Substitutions in a minibinder against MreB

The binder covers a surface of MreB, a bacterial cell shape-determining protein, where helices, strands and loops meet. Nonpolar side chains and glycine-rich backbone lie there alongside polar and charged groups. Every structure and binding outcome described here comes from computation, with no experiment behind it.

The target sequence is: MSNYSMSSIRKMLSGDIAIDLGTANTLIWMKNQEVVLNEPSIVARDKITNKIIAVGKEAKAMLGRTHKGIETVRPLRDGVIADYKMADAMIRGFIRKLNMSRIARPRIVICIPSGRTDVEQRAVKESAEHANASEVYLIEEPMAAAIGIGIDVNGPVGSMVVDIGGGTTEIAVISLNGIGALETINTAGDEQTESIVQWFKDHHKLAIGERTAEEIKCTVGSAVRTSGKSIAVKGLDLITGIPKTVQVSSDEIRQALSETVYQITAAIKRALDKTPPEHASDLIDFGIIMTGGGAQLKGLDEHIKNKTGLPVHVAEDPCYSVVKGTGIVLDSLKKFQNVLIQP

The starting minibinder, 90 residues long, is: RSDAMLDFQLRRFEHVARRFARSGSPRDRRYFAQGIDTFLDFMEFFPRPGQRYYAEQYARYFERFAGRFSSEEVDEWRRRFRRVAEADRR

Modelled complex:
């Protein structure tokens, strides 16, 4: 008997699903398989036929091409479901990429950003039901992040969680199955990268790509001053139109990032201002936990510690805290009924 | 042996455990039990190097207060702590 045949059958016939439905990226987790999907939250549609051409990575690749007959959409952009049909197509498309059996009726927990309306929440649930889910549950992103970090969210000890994703930063104080002191801003990892692109344009008249800017951010980017390491950056000279190389220091990249770092820090301070006094001692003792891909910016934890006077911890595997927390909730639905969004 | 997130989780749990030790209240007993379950749930889903040390730290607190819980609860927790500790061999 072929091992491939039995493995395929198991994948197609079972597997409850945890979905981190992010504004920039969607991650899907299945028990015993961990993260099985990690793709951009983007849809491409044929303008003439209205048929969905692609979702995820394939749709993102079409953003870089000029084509009059194709429209690309981020259905969950700016904290709203701007196009319910496109959001439905995206959610169902991602679930279908899992190659589950057509008779499978998985339970699904979906993590959504905070502040969604009842209409938006219902639309997400209906999309999963149309993808053959037997039960659909929703959880808010800050709560899922806290659970994925290993915080006892049902306990009395308050914790401030700062989730710096791709498109949004969400800040919340979590205790007693509740979210307090919530702040959300649209400055996150993508804006960190974009600030580098804009810096080279403004200060060197040099066009660089997103991938180049991301590499610069990850290699020499920092929220605090560093040793001044120099790097060579290649791009297109905007004045002459000819490729050129410029030398930049790590401190110049810090300056390029400084506005995004300021905005994130200011949001944290606003959340602290809204934190109930009874949690002040908890925050003094346990501080701030940062997660999300944007939390990996070097020195950001140090910068926030200096500006707030609170301890700052960065979660392990910060890109996966939310989907991990959603997966824990999926496995123990009875325990977590109080953190699920009510119908 | 050192894991920053497990250290953070343990410090939070120790705060809860000390509160229960002082008060003995049914509310703090419930928070203590929830803290044990949270750690075990997390480790069972996301095993990691060094988890034996943390399982041992939590178990020390749990065993100190075992008389405050039913034998059924205690036996269940002992089984789970053993499984978590043994998974660290990899």
């Amino acid at each position: 008997m072929s091992n491939y045949s039995m493995s395929s059958i198991r994948k197609m016939l079972s597997g409850d699903i945890a979905i981190d439905l992010g504004t920039a990226n969607t991650l899907i987790w299945m028990k015993n398989q961990e993260v099985v999907l990690n793709e951009p939250s983007i849809v491409a549609r044929d303008k003439i036929t209205n048929k969905i051409i692609a979702v995820g990575k394939e749709a993102k690749a079409m953003l870089g091409r000029t084509h009059k007959g194709i429209e690309t959409v981020r259905p969950l952009r700016d904290g709203v479901i701007a196009d319910y049909k496109m959001a439905d197509a995206m959610i169902r498309g991602f679930i279908r990429k899992l190659n589950m059996s057509r008779i499978a009726r998985p339970r699904i927990v979906i993590c959504i950003p905070s502040g969604r309306t009842d209409v938006e929440q219902r639309a997400v649930k209906e999309s999963a039901e149309h993808a053959n889910a037997s039960e659909v549950y929703l959880i808010e992103e800050p709560m899922a992040a806290a659970i994925g970090i290993g915080i006892d969210v049902n306990g009395p000890v308050g914790s401030m969680v700062v989730d710096i994703g791709g498109g949004t930063t969400e800040i919340a104080v979590i205790s007693l199955n509740g979210i307090g002191a919530l702040e959300t801003i649209n400055t996150a990892g993508d804006e960190q990268t974009e600030s580098i692109v804009q810096w080279f344009k403004d200060h060197h008249k040099l066009a660089i790509g997103e991938r180049t800017a991301e590499e610069i951010k990850c290699t020499v980017g920092s929220a605090v001053r560093t040793s001044g390491k120099s790097i060579a950056v290649k791009g297109l000279d905007l004045i002459t139109g000819i490729p050129k190389t410029v030398q930049v220091s790590s401190d110049e990249i810090r300056q390029a990032l400084s506005e995004t770092v300021y905005q994130i820090t200011a949001a944290i301070k606003r959340a602290l201002d809204k934190t109930p006094p009874e949690h002040a001692s908890d925050l003094i003792d346990f501080g701030i936990i940062m997660t999300g891909g944007g939390a990996q910016l070097k020195g950001l934890d140090e910068h926030i510690k200096n500006k707030t006077g609170l301890p700052v911890h960065v979660a392990e595997d910060p890109c996966y805290s939310v989907v991990k927390g959603t997966g824990i909730v999926l496995d123990s639905l009875k325990k977590f009924q109080n953190v699920l969004i009510q119908p | 042996r050192s894991d920053a997130m497990l250290d953070f989780q343990l410090r939070r749990f120790e705060h809860v455990a000390r509160r229960f030790a002082r008060s003995g209240s049914p509310r703090d007993r419930r928070y203590f039990a929830q803290g044990i379950d949270t750690f075990l749930d997390f480790m069972e889903f996301f095993p990691r190097p060094g988890q034996r040390y943390y399982a041992e730290q939590y178990a020390r607190y749990f065993e100190r207060f075992a008389g405050r819980f039913s034998s059924e609860e205690v036996d269940e927790w002992r089984r789970r702590f053993r499984r978590v500790a043994e998974a660290d061999r990899r």

The binder meets MreB mainly through its first two helices and the loop after them. Each candidate is made from the running best, initially the starting design, and compared with it. All substitutions are in the binder, and they carry forward only when the candidate ranks higher.

Q: True or false: relative to the running best, R12W is predicted to favor binding to MreB.

A: False; it is predicted to disfavor binding. R12, in helix 1, hydrogen-bonds to target S159 and the backbone of V157 while lying against V157 and F286. Tryptophan keeps that packing and reaches target D152 but makes neither hydrogen bond, which probably explains the decline.

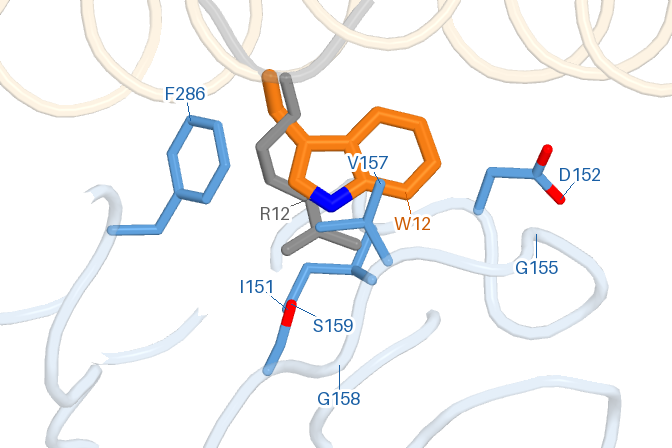
R12W, with the old side chain in gray, the new one in orange, and target residues including V157, S159 and F286 in blue. Throughout, dashed lines are the polar contacts of just the one model drawn; the discussion ignores those that don't recur across predictions.

Q: Is predicted binding preserved, improved, or reduced following G35K/F46D?

A: Greatly reduced. G35 in helix 2 grazes target D152, and the binder's loop residue F46 rests on target K324 and I328. The candidate cannot be placed reliably, so its contacts are unknown. Crowding by lysine and the loss of a nonpolar ring are both plausible causes.

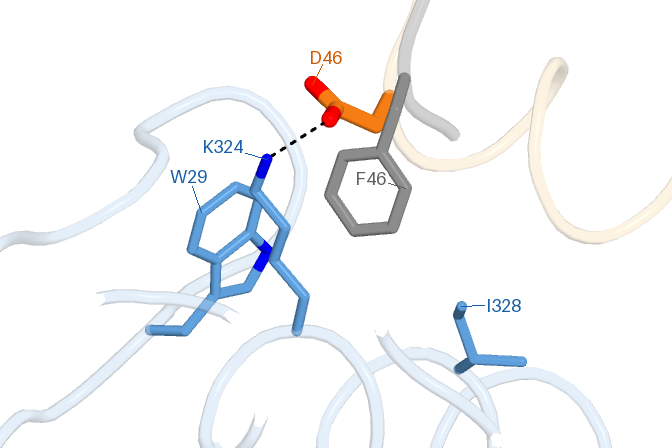
F46D with target W29, K324 and I328.

Q: Does F45E disrupt the binder's modelled association with MreB?

A: Yes, the modelled association is disrupted. F45, in helix 2, lies against target W29, K31, I328 and D331. Glutamate keeps only I328 and D331, and its negative charge sits close to that of D331, suggesting repulsion.

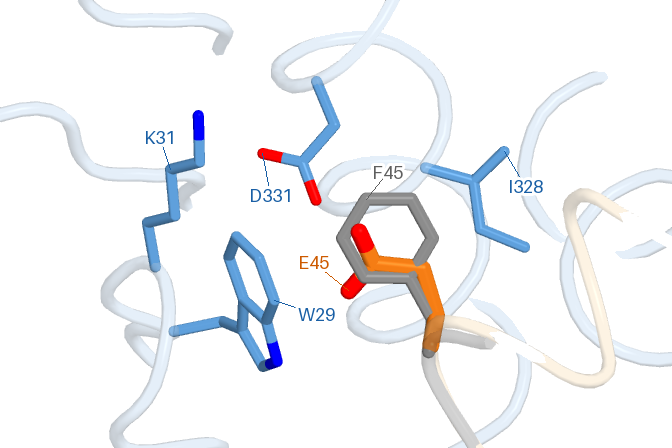
F45E with target W29, K31, I328 and D331.

Q: True or false: Q34S is expected to cost the binder some of its binding.

A: False; it gains predicted binding. Q34, in helix 2, hydrogen-bonds to target N154. The shorter serine bonds to both N154 and D152, and the backbone of binder G35 now also bonds to target D152. A small polar side chain seems to let the helix fit this loop better. Q34S carries forward.

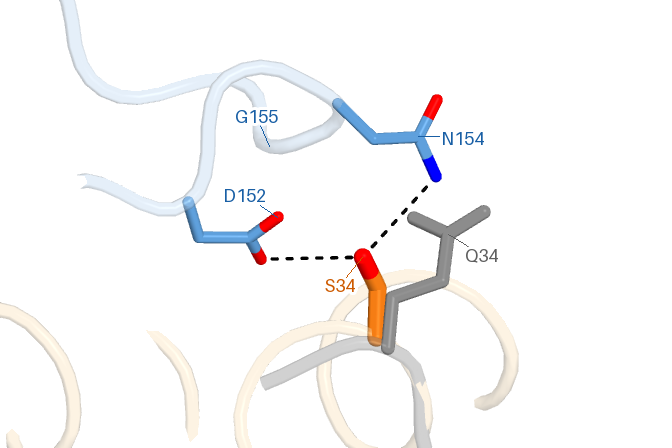
Q34S with target D152, N154 and G155.

Q: Would F45W tighten or loosen the predicted grip on MreB?

A: Neither, likely. In the running best, F45 touches target K31, G327, I328 and D331. Tryptophan keeps these, adds target W29 and hydrogen-bonds to D331. The extra contacts bring no clear benefit, so F45 stays.

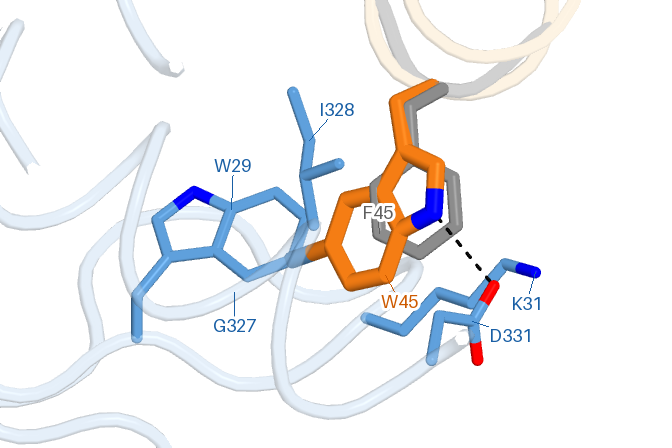
F45W with target W29, K31, G327, I328 and D331.

Q: True or false: compared with the running best, F45N would favor computed binding.

A: False; computed binding is about the same. Of the ring's contacts, asparagine retains only target I328. Broad packing therefore looks dispensable here, which points to charge as the likelier trouble with glutamate.

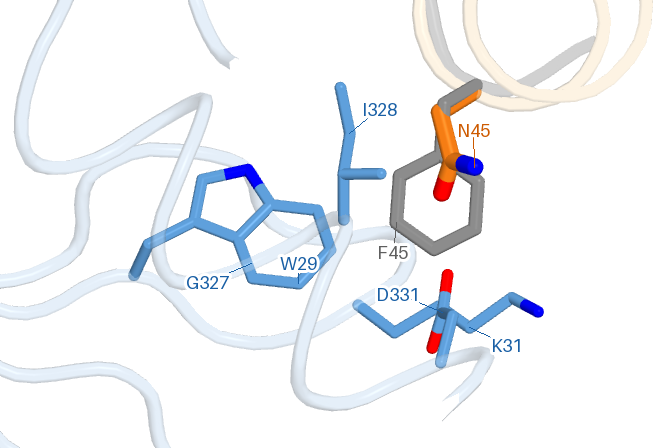
F45N with target K31, G327, I328 and D331.

Q: Following D37Y/F46L, is modelled binding preserved, improved, or reduced?

A: Preserved. Position 37 in helix 2 only brushes target K335, as either aspartate or tyrosine. Leucine at 46 keeps target K324 and trades I328 for W29, so another nonpolar side chain can apparently stand in for the ring. Neither substitution is kept.

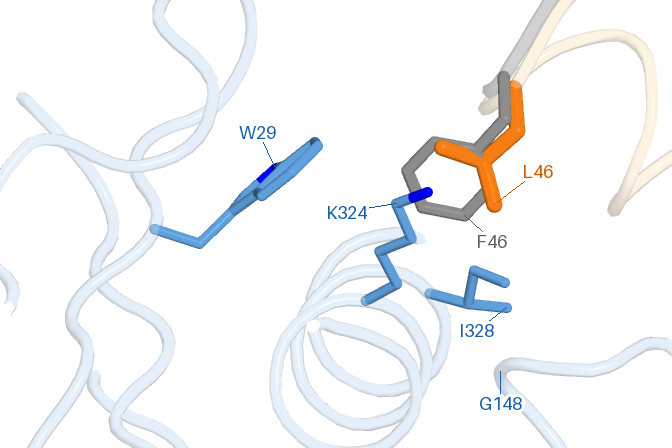
F46L with target W29, K324 and I328.

Q: Is R11L/T38Y predicted to disrupt association with the target?

A: Yes, and the predicted disruption is large. In helix 1, leucine settles against target F286, which R11 hardly reaches. In helix 2, T38 hydrogen-bonds to target D152. Tyrosine gives up that bond, bonds instead to the backbone of target I147 and I151, and spreads over neighbors including G150 and F336. Its bulk may disturb the fit around D152, but the added contacts do not explain the loss, and neither substitution is tested alone.

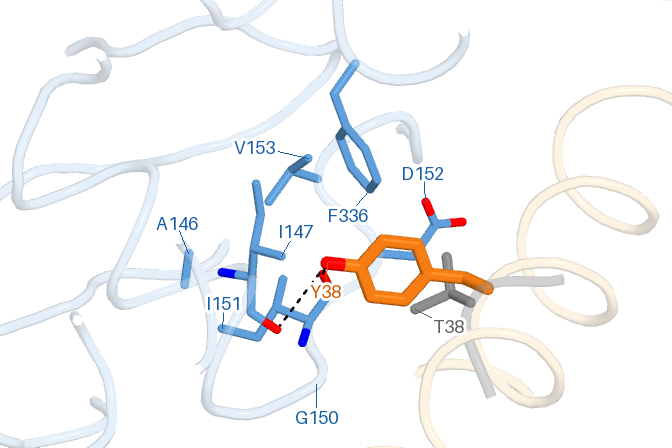
T38Y with target I147, G150, I151, D152 and F336.

Q: True or false: Y31H/F42A would cost the binder some of its predicted binding.

A: True, much predicted binding is lost. Both positions lie in helix 2. Y31 rests on target P156 and L176, whereas histidine reaches only P156. F42 covers target G148, I149, G150 and I328, whereas alanine makes no lasting contact. Thinning both patches at once may be the cause, though their shares cannot be separated.

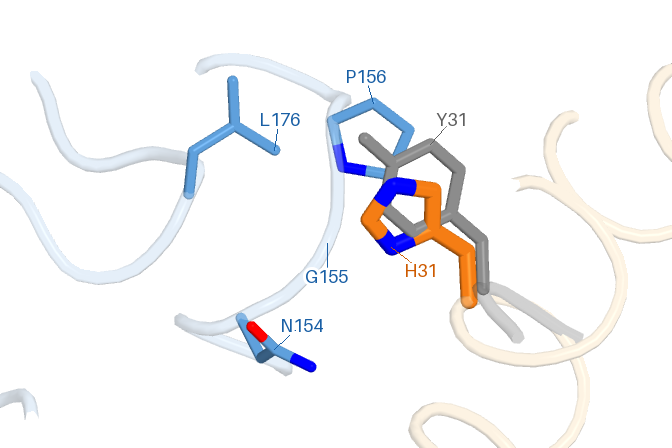
Y31H with target G155, P156 and L176.

Q: Would R11G/F42E tighten or loosen the modelled grip?

A: Loosen it. Position 11 stays at the fringe of target F286 with either residue. Glutamate at 42 keeps only target G150, losing G148, I149 and I328. A charge probably suits this uncharged patch poorly, although glycine could also destabilize helix 1.

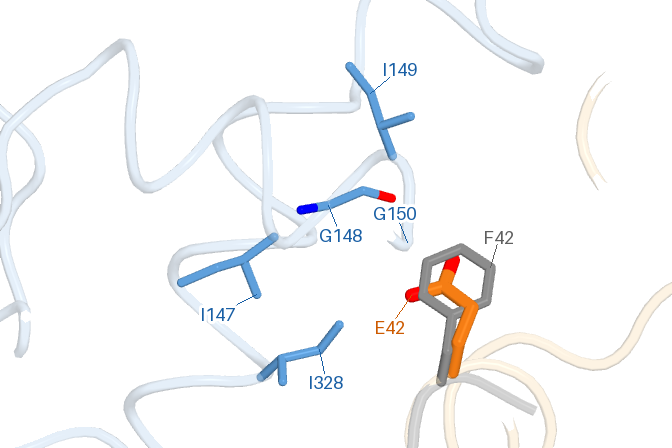
F42E with target G148, I149, G150 and I328.

Q: True or false: relative to the running best, D41I/F45M is expected to favor binding.

A: True. In helix 2, isoleucine replaces the salt bridge from D41 to target K335 with packing against that lysine, and binder S34 gains a hydrogen bond to it. Methionine at 45 keeps target I328 and D331 and exchanges K31 and G327 for W29. These nonpolar side chains may fit the surface better, but the credit belongs to the pair. Both carry forward.

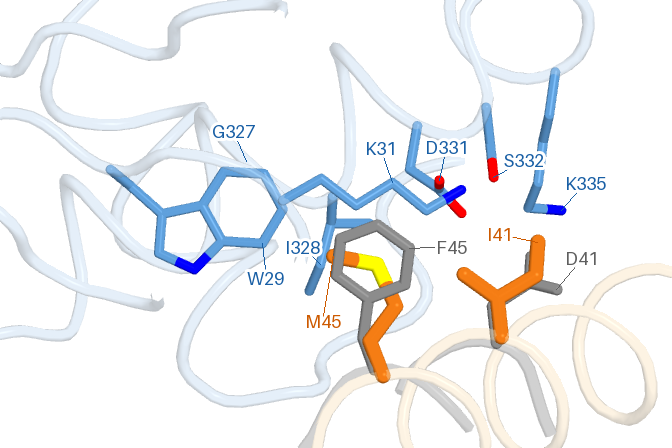
D41I/F45M with target W29, I328, D331 and K335.

Q: Is computed binding preserved, improved, or reduced following R29L?

A: Preserved. Binder position 29, in helix 2, has no persistent contact with MreB as either arginine or leucine. Elsewhere, binder D37 gains a salt bridge to target K335 without evident benefit. The running best keeps R29.

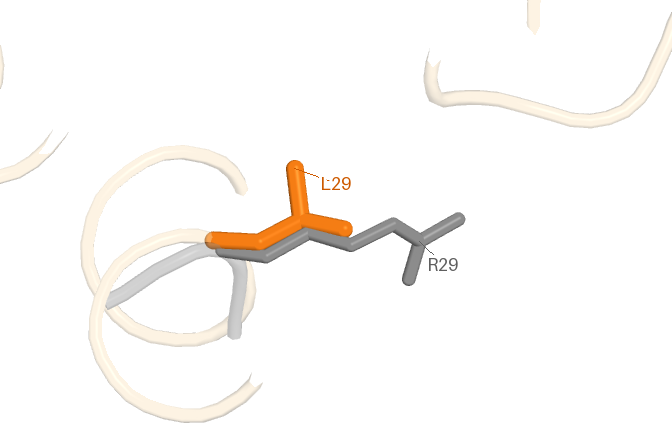
R29L, with no target residue near enough to be drawn.

Q: Does F8L disrupt the binder's predicted association with MreB?

A: No, association is predicted to improve. In the running best, F8 in helix 1 touches only target I289, while leucine reaches F286, I289 and H313. Binder M5 also gains contact with target I289, and binder Q9 with target I151. The smaller side chain may let the helix seat more snugly. F8L carries forward.

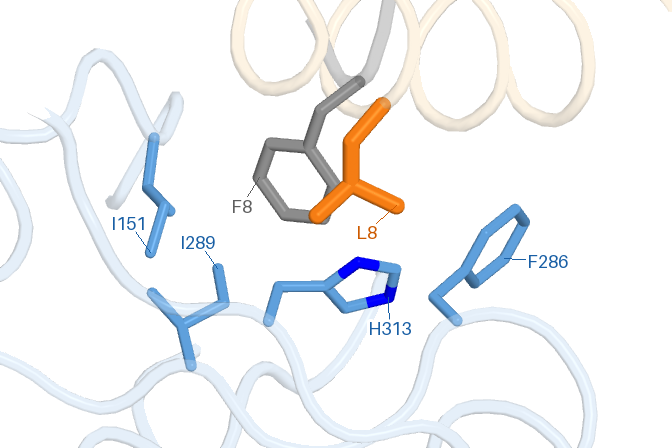
F8L with target I151, F286, I289 and H313.

Q: True or false: R48T would cost the binder some of its modelled binding.

A: False; modelled binding is retained. R48, in the loop after helix 2, forms a salt bridge with target E316. Threonine has no stable partner on MreB, while binder F42 picks up target G148. The bridge appears dispensable, but with no gain, R48 stays.

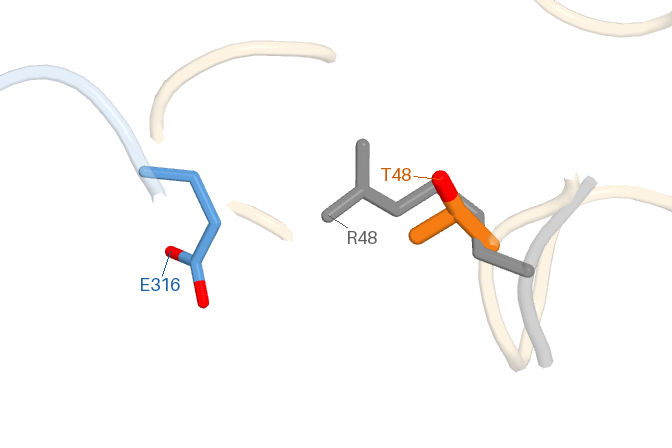
R48T with target E316.

Q: Would L8T/F42N tighten or loosen the expected grip on the target?

A: Neither, likely. Threonine only skims target F286, I289 and H313, where L8 packs. Asparagine likewise trades the packing of F42 on target I149, G150 and I328 for glancing contacts. The contacts do not explain why the prediction holds, and the pair is not kept.

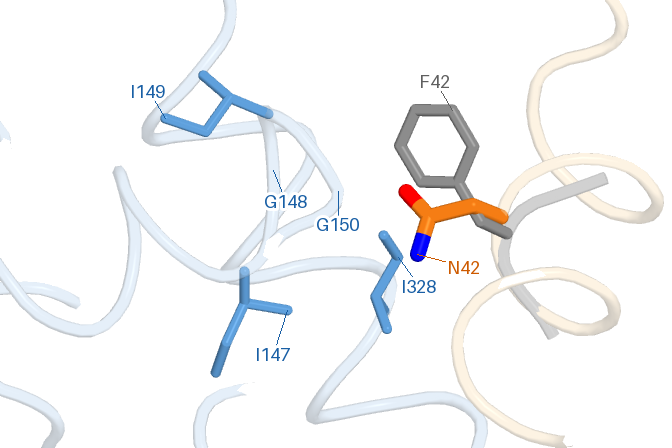
F42N with target I147, G148, I149, G150 and I328.

Q: True or false: relative to the running best, Q9N/Y31A is predicted to favor binding.

A: False; predicted binding is essentially unaffected. Q9, in helix 1, lies against target G150 and I151, whereas asparagine hydrogen-bonds to the backbone of I149 and G150. Alanine at 31 keeps target P156 but loses L176. A gain may offset a loss, or both may matter little. The running best is unchanged.

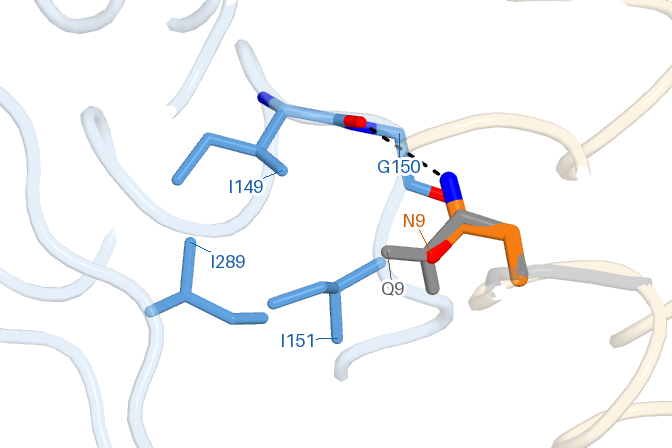
Q9N with target I149, G150 and I151.

The best design overall carries F8L/Q34S/D41I/F45M. It ranks far above the starting design in predicted binding, and its interface is modelled with confidence.

Its sequence is: RSDAMLDLQLRRFEHVARRFARSGSPRDRRYFASGIDTFLIFMEMFPRPGQRYYAEQYARYFERFAGRFSSEEVDEWRRRFRRVAEADRR

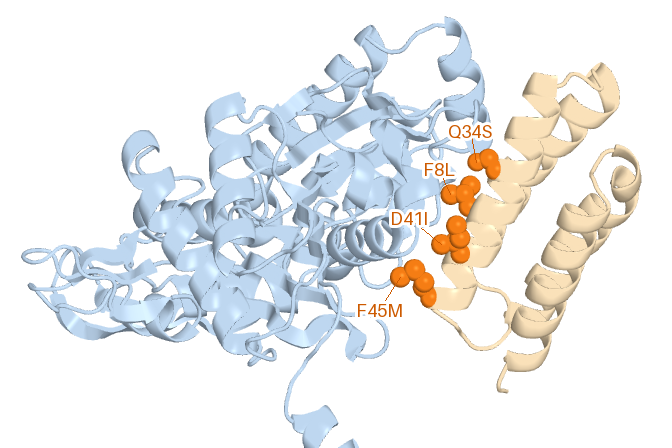
The whole final complex, with MreB in pale blue, the binder in pale orange, and the F8L/Q34S/D41I/F45M side chains as orange spheres.

The predictions favor a binder that hydrogen-bonds to the target stretch from D152 to S159 and sets nonpolar side chains around it. On the polar side, they prefer arginine to tryptophan at binder position 12, where it bonds to target S159 and nearby backbone, and a small serine at 34, facing target D152 and N154. Binder G35 and T38 add further bonds to D152. On the nonpolar side, they prefer leucine to phenylalanine at 8, against target F286, I289 and H313, and the pairing of isoleucine at 41 with methionine at 45, against target K335, W29 and I328.

The best design also keeps aromatic residues at binder positions 31, 42 and 46, although each is replaced in one paired candidate without predicted cost. Binder positions 29, 37 and 48 tolerate the changes tried, and 45 accepts uncharged side chains of quite different sizes.

The predictions disfavor losing the hydrogen bonds at 12 and placing a negative charge at 45, beside target D331. With less certainty, because the evidence comes from pairs, they also disfavor bulk at 35 or 38, acidic residues at 42 or 46, and shrinking 31 and 42 together. On this surface, a larger side chain with more contacts does not by itself bring better predicted binding.